Client: I have a nanobody design against a bacterial acyl carrier protein.

The target is: MQTIKQFFINIDRADIDENSKNLLSDDIIDSIDIMALVSEIEKYYKKPLDAKYIIAENFESFENIKKMIEQAMQ

The starting nanobody is: EVQLVESGGGLVQPGRSLTLSCAASGFSVSSSPMGWYRQAPGKQRELVAAIDTTWTDYADSVKGRFTISRDNAKNSIYLQMNSLRPEDTALYYCAAKADRSDRIRKYWGQGTQVTVSS

Structure prediction before any mutation:
Amino acid sequence: MQTIKQFFINIDRADIDENSKNLLSDDIIDSIDIMALVSEIEKYYKKPLDAKYIIAENFESFENIKKMIEQAMQ
Amino acid sequence: EVQLVESGGGLVQPGRSLTLSCAASGFSVSSSPMGWYRQAPGKQRELVAAIDTTWTDYADSVKGRFTISRDNAKNSIYLQMNSLRPEDTALYYCAAKADRSDRIRKYWGQGTQVTVSS
Repeated sequence: MQTIKQFFINIDRADIDENSKNLLSDDIIDSIDIMALVSEIEKYYKKPLDAKYIIAENFESFENIKKMIEQAMQ
Repeated sequence: EVQLVESGGGLVQPGRSLTLSCAASGFSVSSSPMGWYRQAPGKQRELVAAIDTTWTDYADSVKGRFTISRDNAKNSIYLQMNSLRPEDTALYYCAAKADRSDRIRKYWGQGTQVTVSS
């Protein structure tokens, strides 16, 4: 969770934390935020994130992002 | 310094087309997420279209009518708006998340007005 919090800090969204839910469904973040977040994830893990993982469900919460990273970067 | 300058707005009749342009300086459009937002009077600003190196996305209300594109040589992005409707009337803003001083920041242009009216 600290790593994911740091990703949000890095994209100028320090207002978002592990208690934030429905990030896309409630318009808390948008596609520009996701694009920046994906870039931070790829930079950290030094691997491309497969496009099949870039779906709204995977970005709705810290838990969803964590599960996506575990599947995509292992 | 980062600058975004929109152009191409105007008054058009329903069903017509416009192309908006956003010229960027201070960063490369090829490496930054960018997009078009719009704000109609009394409404919240909304994302219309987004582009980066890997994918594009569109608001449902504009899918099939609007196309975002990028020209790296001119360091610019564009919004081709076809089949315009009165509800597309808004101030259109270019935005980018660009890396400055080891931090990604969101930058905005001043906006270009699009008015669709009979």

How does it sit on the target?

Consultant: Every structure and outcome here is a computed prediction, with no experimental check. Numbering runs sequentially along each chain rather than by an antibody scheme.

The nanobody mainly covers the target's D30 and the helix beginning at S31. From the framework, Y37 hydrogen-bonds to target D30 and touches I32, while binder L47 lies against target D30 and S31. Binder P33 in CDR1 and A50, D52 and W55 in CDR2 gather around target M35, and binder D57 hydrogen-bonds to target S31. In CDR3, K97 forms a salt bridge with target D33, and I104 makes a backbone hydrogen bond with target N10. Each variant is compared with the reference, meaning the best design so far, beginning with this one.

Client: Binder W55 rests on target S31, I34, M35 and I54. Is W to L at position 55 something I'd regret ordering?

Consultant: Not really; predicted binding is about unchanged. Leucine keeps target M35 and I54, which suggests that the ring's extra reach adds little. The reference keeps W55.

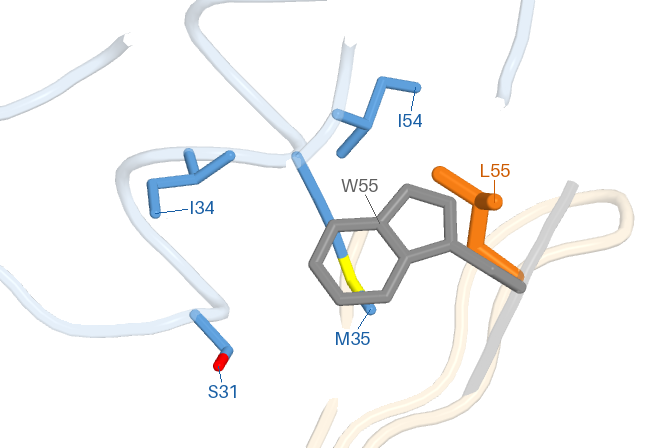
W to L at position 55, with the old side chain gray, the new one orange, and target S31, I34, M35 and I54 blue. Dashes in these pictures mark polar contacts in a single prediction; only those that persist from model to model count as bonds in the text.

Client: Binder K97 touches target I32, pairs with D33 and hydrogen-bonds to the I11 backbone, while binder R103 grazes target I9. With K to V at position 97 and R to V at position 103, does the variant bind more tightly than the reference?

Consultant: No, it is predicted to bind less tightly. V97 touches only target A36, V103 brushes target K43, and binder I104 shifts from target I11 to S39 and K43. Losing the lysine's polar bonds is a plausible cause, but the two mutations aren't separated.

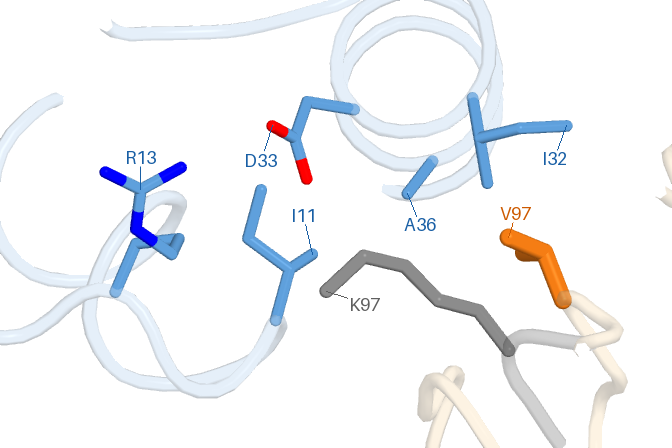
K to V at position 97, with target I11, R13, I32, D33 and A36.

Client: Binder D57 hydrogen-bonds to target S31. Does D to Q at position 57 make a poorer binder?

Consultant: Yes, a far poorer one in the prediction, with no reliable placement on the target. Glutamine can hydrogen-bond too, so aspartate's shorter reach or its charge may be what suits that serine.

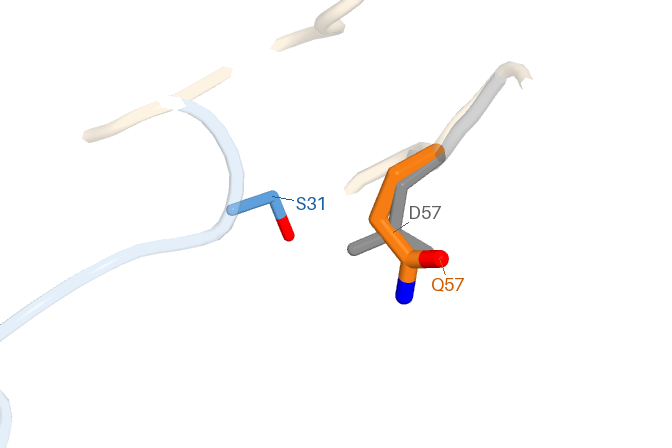
D to Q at position 57, overlaid on the reference pose beside target S31.

Client: Binder R105, in CDR3, only skims target D12. Can I order R to L at position 105 without worrying about losing binding?

Consultant: No, binding is expected to drop sharply, and the variant has no dependable pose. So faint a contact doesn't explain that, though a positive charge may help near this acidic surface.

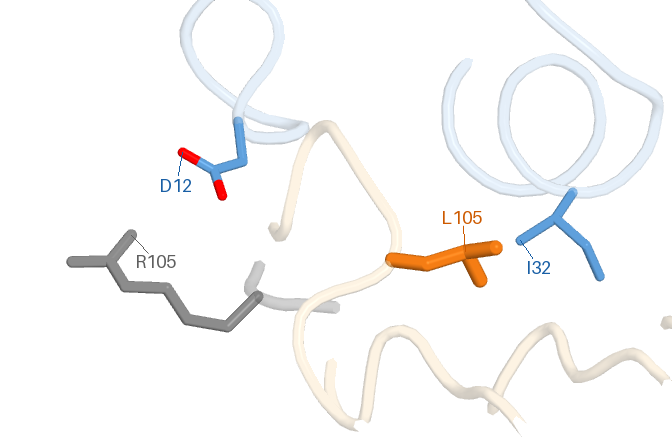
R to L at position 105, overlaid on the reference pose with target D12 and I32.

Client: Back to the aspartate that bonds with target S31: will D to Y at position 57 let the binder engage more strongly?

Consultant: No, far less strongly by the prediction, and its placement is uncertain. As with glutamine, a larger, neutral side chain seems a poor substitute for the compact carboxylate.

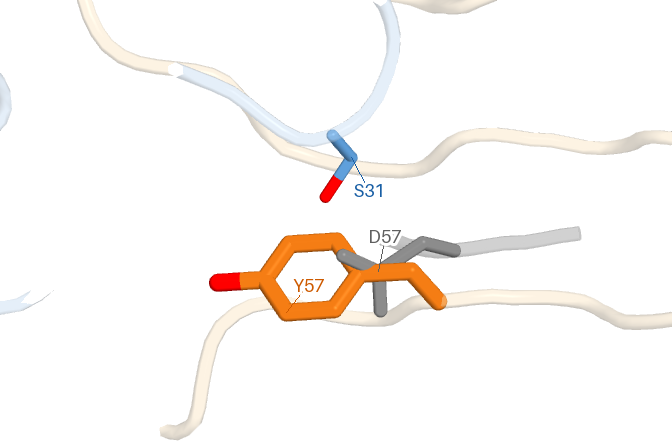
D to Y at position 57, with target S31.

Client: Binder D99, in CDR3, has no consistent contact with the target. Would I regret ordering D to E at position 99?

Consultant: No, it improves predicted binding. Glutamate keeps the charge and adds one methylene, but it makes no lasting contact either, so the interface doesn't explain the gain. This variant becomes the reference.

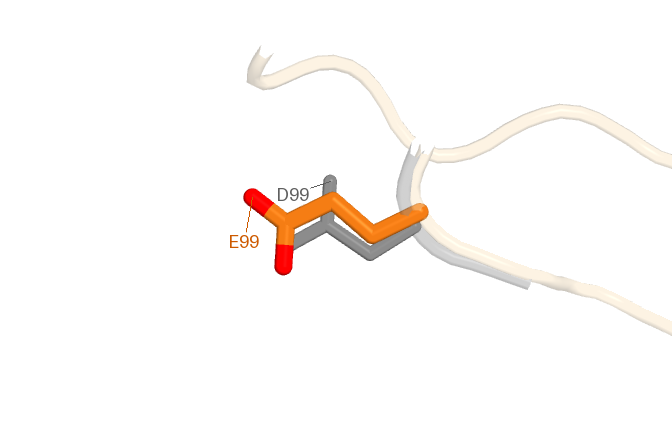
D to E at position 99, with no target residue near enough to draw.

Client: Binder A50 sits against target I32 and M35. Does A to I at position 50 give tighter binding than the reference?

Consultant: No, modelled binding is much weaker, and no convincing pose emerges. Isoleucine matches these hydrophobic neighbours chemically, but there is probably room for little more than alanine's methyl group.

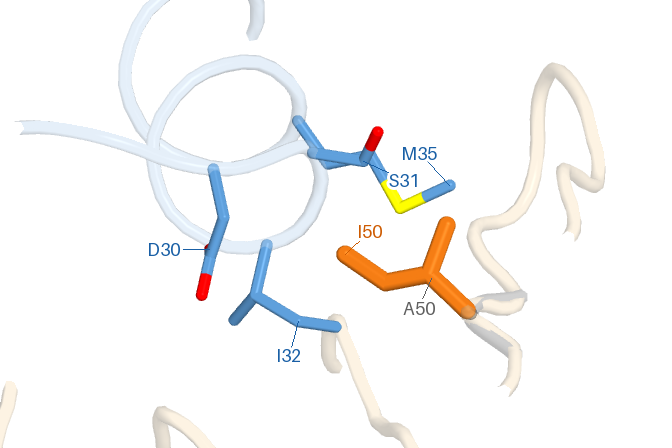
A to I at position 50, overlaid on the reference pose with target D30, S31, I32 and M35.

Client: Binder T54, in CDR2, makes no regular contact with the target. Is the variant with T to R at position 54 a poorer binder?

Consultant: No, it is predicted to be a better one. Arginine lies against target V38, hydrogen-bonds to S39 and forms a salt bridge with E42. Its length and charge likely let it use a stretch of helix beyond threonine's reach. R54 joins E99 in the reference.

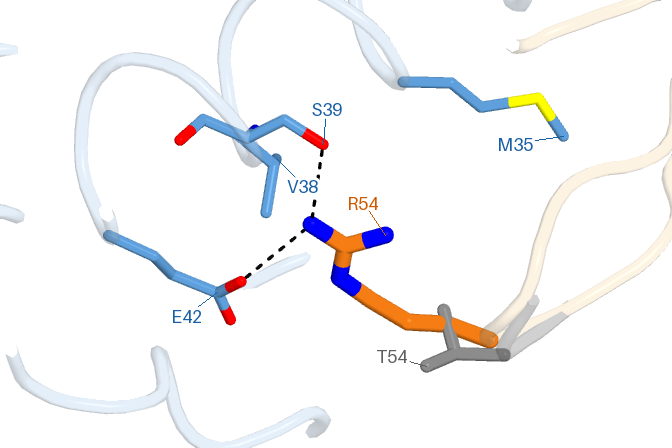
T to R at position 54, with target M35, V38, S39 and E42.

Client: Binder W55 now touches target I34, M35 and I54, and binder I104 touches target I11. Can I order W to L at position 55 with I to T at position 104 without losing binding?

Consultant: Yes, predicted binding holds about steady. L55 keeps only target I54, while T104 still touches target I11 and makes a backbone hydrogen bond with N10. Among other shifts, binder K106 gains a salt bridge with target D30, so gains may offset losses. Neither mutation is carried forward.

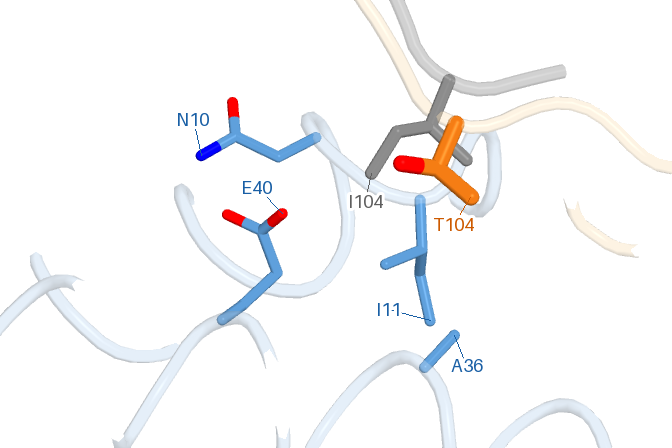
I to T at position 104, with target N10, I11, A36 and E40.

Client: Binder R54 reaches target V38, S39 and E42. Will R to V at position 54 let the binder engage more strongly?

Consultant: No, less strongly, according to the prediction. Valine loses all of those contacts. Like threonine, it is short and uncharged, which supports the idea that reach and charge matter here.

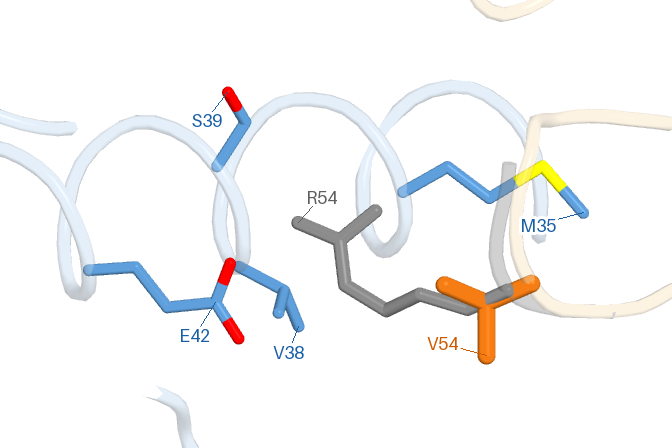
R to V at position 54, with target M35, V38, S39 and E42.

Client: Given how lightly binder R105 meets target D12, is R to Y at position 105 something I'd regret ordering?

Consultant: Probably; computed binding gets much worse, with no well-defined pose. Tyrosine and leucine differ in shape but both remove the positive charge, so electrostatic attraction is a reasonable guess at arginine's role.

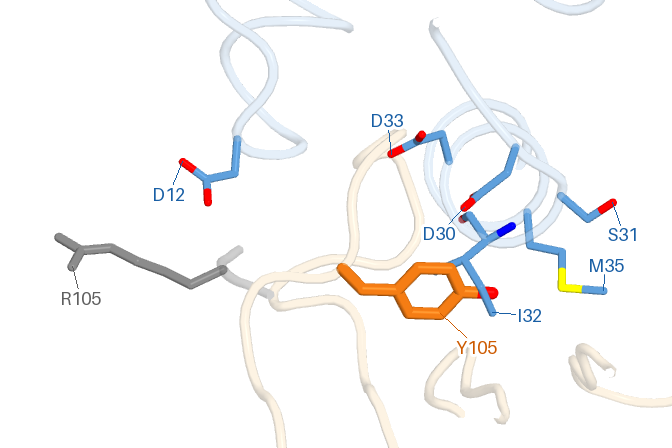
R to Y at position 105, overlaid on the reference pose with target residues including D12, D30 and D33.

Client: Binder D52 leans on target M35. With D to W at position 52, does the variant bind more tightly than the reference?

Consultant: No, less tightly in the prediction. Tryptophan touches target M35, V38 and S39, but binder R54 loses its bonds to target S39 and E42. The ring seems to gain its contacts by crowding out the arginine.

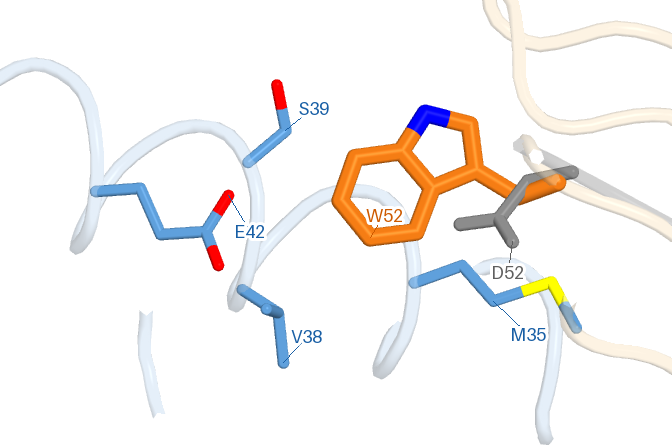
D to W at position 52, with target M35, V38, S39 and E42.

Client: Binder G35, in CDR1, just brushes target I32. Does G to F at position 35 make a poorer binder?

Consultant: Yes, it is predicted to be far poorer, and it cannot be placed with confidence. Glycine's lack of a side chain probably leaves space for target I32 that a phenyl ring would fill.

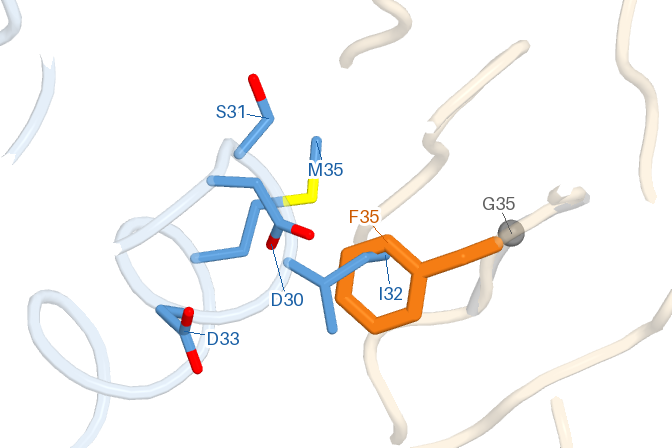
G to F at position 35, overlaid on the reference pose with target D30, S31, I32, D33 and M35.

Client: Binder D52 touches target M35, while its neighbour T53 has no stable contact. Can I order D to S at position 52 with T to S at position 53 without worrying about binding?

Consultant: Yes, binding is expected to improve. S52 still touches target M35, and S53 remains free of steady contacts. Binder R54 trades its hydrogen bond with target S39 for one to the L49 backbone, and binder W55 adds target V38. Smaller side chains may let CDR2 settle more comfortably, though neither mutation can take the credit alone. Both enter the reference.

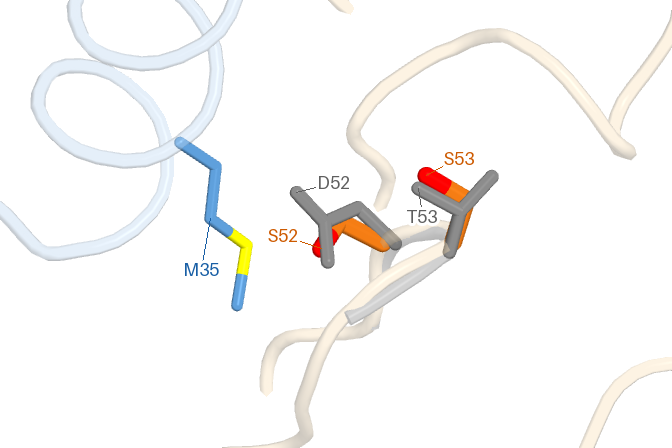
D to S at position 52 and T to S at position 53, with target M35.

Client: Binder A50 still lies against target I32 and M35. Will A to M at position 50 let the binder engage more strongly?

Consultant: No, far less strongly as modelled. Methionine keeps both contacts and adds target S31, but binder W55 loses target I34 and V38. Together with the isoleucine result, this suggests that even flexible bulk here disturbs the surrounding fit.

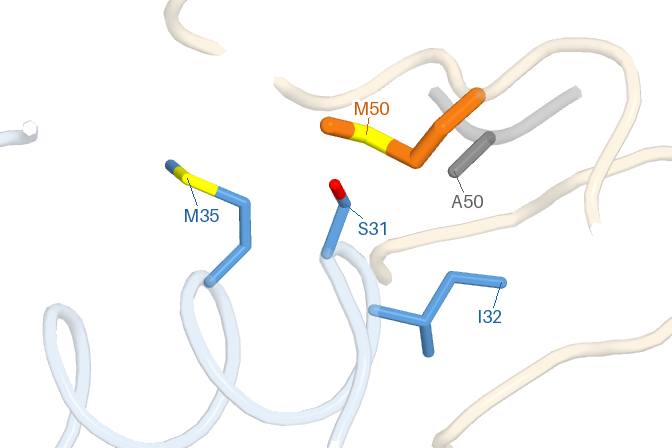
A to M at position 50, with target S31, I32 and M35.

Client: Binder W55 covers target I34, M35, V38 and I54, and binder K97 engages target I11, I32 and D33. Would I regret ordering W to L at position 55 with K to F at position 97?

Consultant: Probably; predicted binding gets far worse. L55 keeps only target M35 and I54. F97 touches target I11, I32 and A36, but the salt bridge and hydrogen bond are gone. Since leucine alone is tolerated in the starting design, suspicion falls on losing the lysine, although this variant doesn't isolate it.

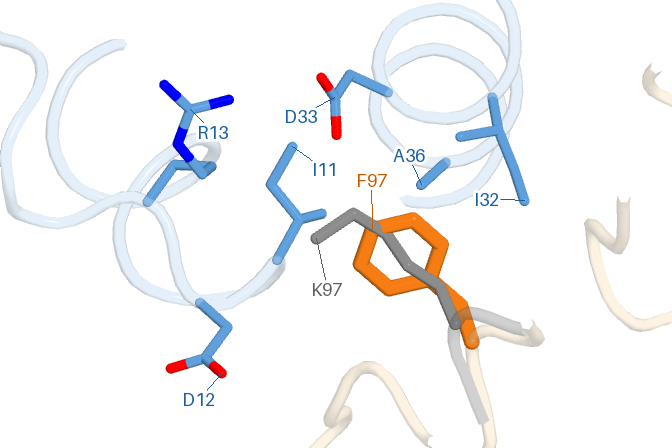
K to F at position 97, with target I11, D12, R13, I32, D33 and A36.

Client: Binder P33 rests on target M35 and A36, and binder R54 bonds with target E42 and the L49 backbone. With P to V at position 33 and R to Y at position 54, does the variant bind more tightly?

Consultant: No, it is predicted to bind far less tightly. V33 touches target I32 and M35 but leaves A36. Y54 hydrogen-bonds to target E42, without the salt bridge or the bond to L49. Losing proline's rigidity, arginine's charge or both could be responsible.

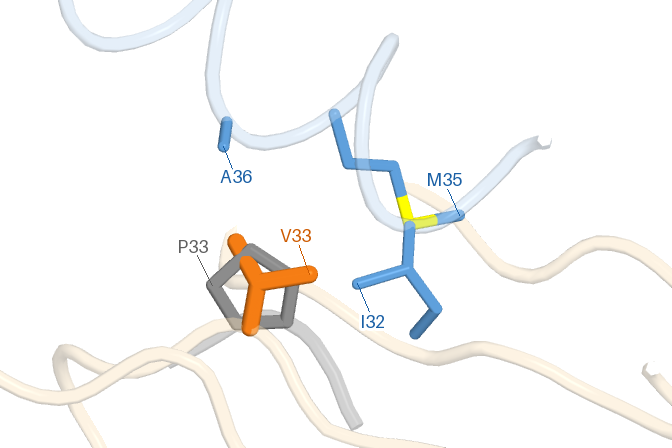
P to V at position 33, with target I32, M35 and A36.

Client: Which design ranks best overall?

Consultant: The one carrying D to S at position 52, T to S at position 53, T to R at position 54 and D to E at position 99. Its predicted binding is far better than the starting design's, and its interface is modelled with confidence, including a salt bridge from binder R105 to target D12.

Its sequence is: EVQLVESGGGLVQPGRSLTLSCAASGFSVSSSPMGWYRQAPGKQRELVAAISSRWTDYADSVKGRFTISRDNAKNSIYLQMNSLRPEDTALYYCAAKAERSDRIRKYWGQGTQVTVSS

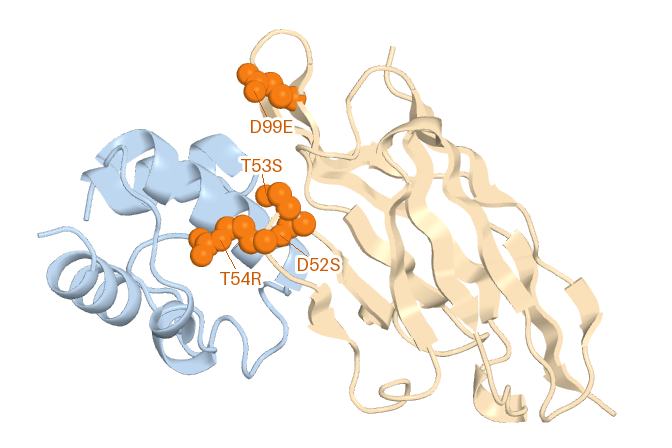
The whole final complex, with the target pale blue, the binder pale orange and the side chains that differ from the start as orange spheres.

Client: So what does this target want from a binder?

Consultant: The predictions favor a close fit around the target's hydrophobic I32 and M35, bordered by polar partners. Long, positive binder side chains meet the target's acids: R54 with E42, K97 with D33 and R105 with D12. The binder's short, acidic D57 hydrogen-bonds to target S31, and its Y37 to target D30.

At the centre, they favor small binder residues: glycine at 35, alanine at 50, and serines at 52 and 53 as a pair, with P33 retained alongside. Position 55 accepts either tryptophan or leucine against the hydrophobic patch, and glutamate is preferred at 99 for reasons the contacts don't show. Avoid adding bulk at 35, 50 or 52, putting a larger neutral residue at 57, or removing the positive charge at 54, 97 or 105.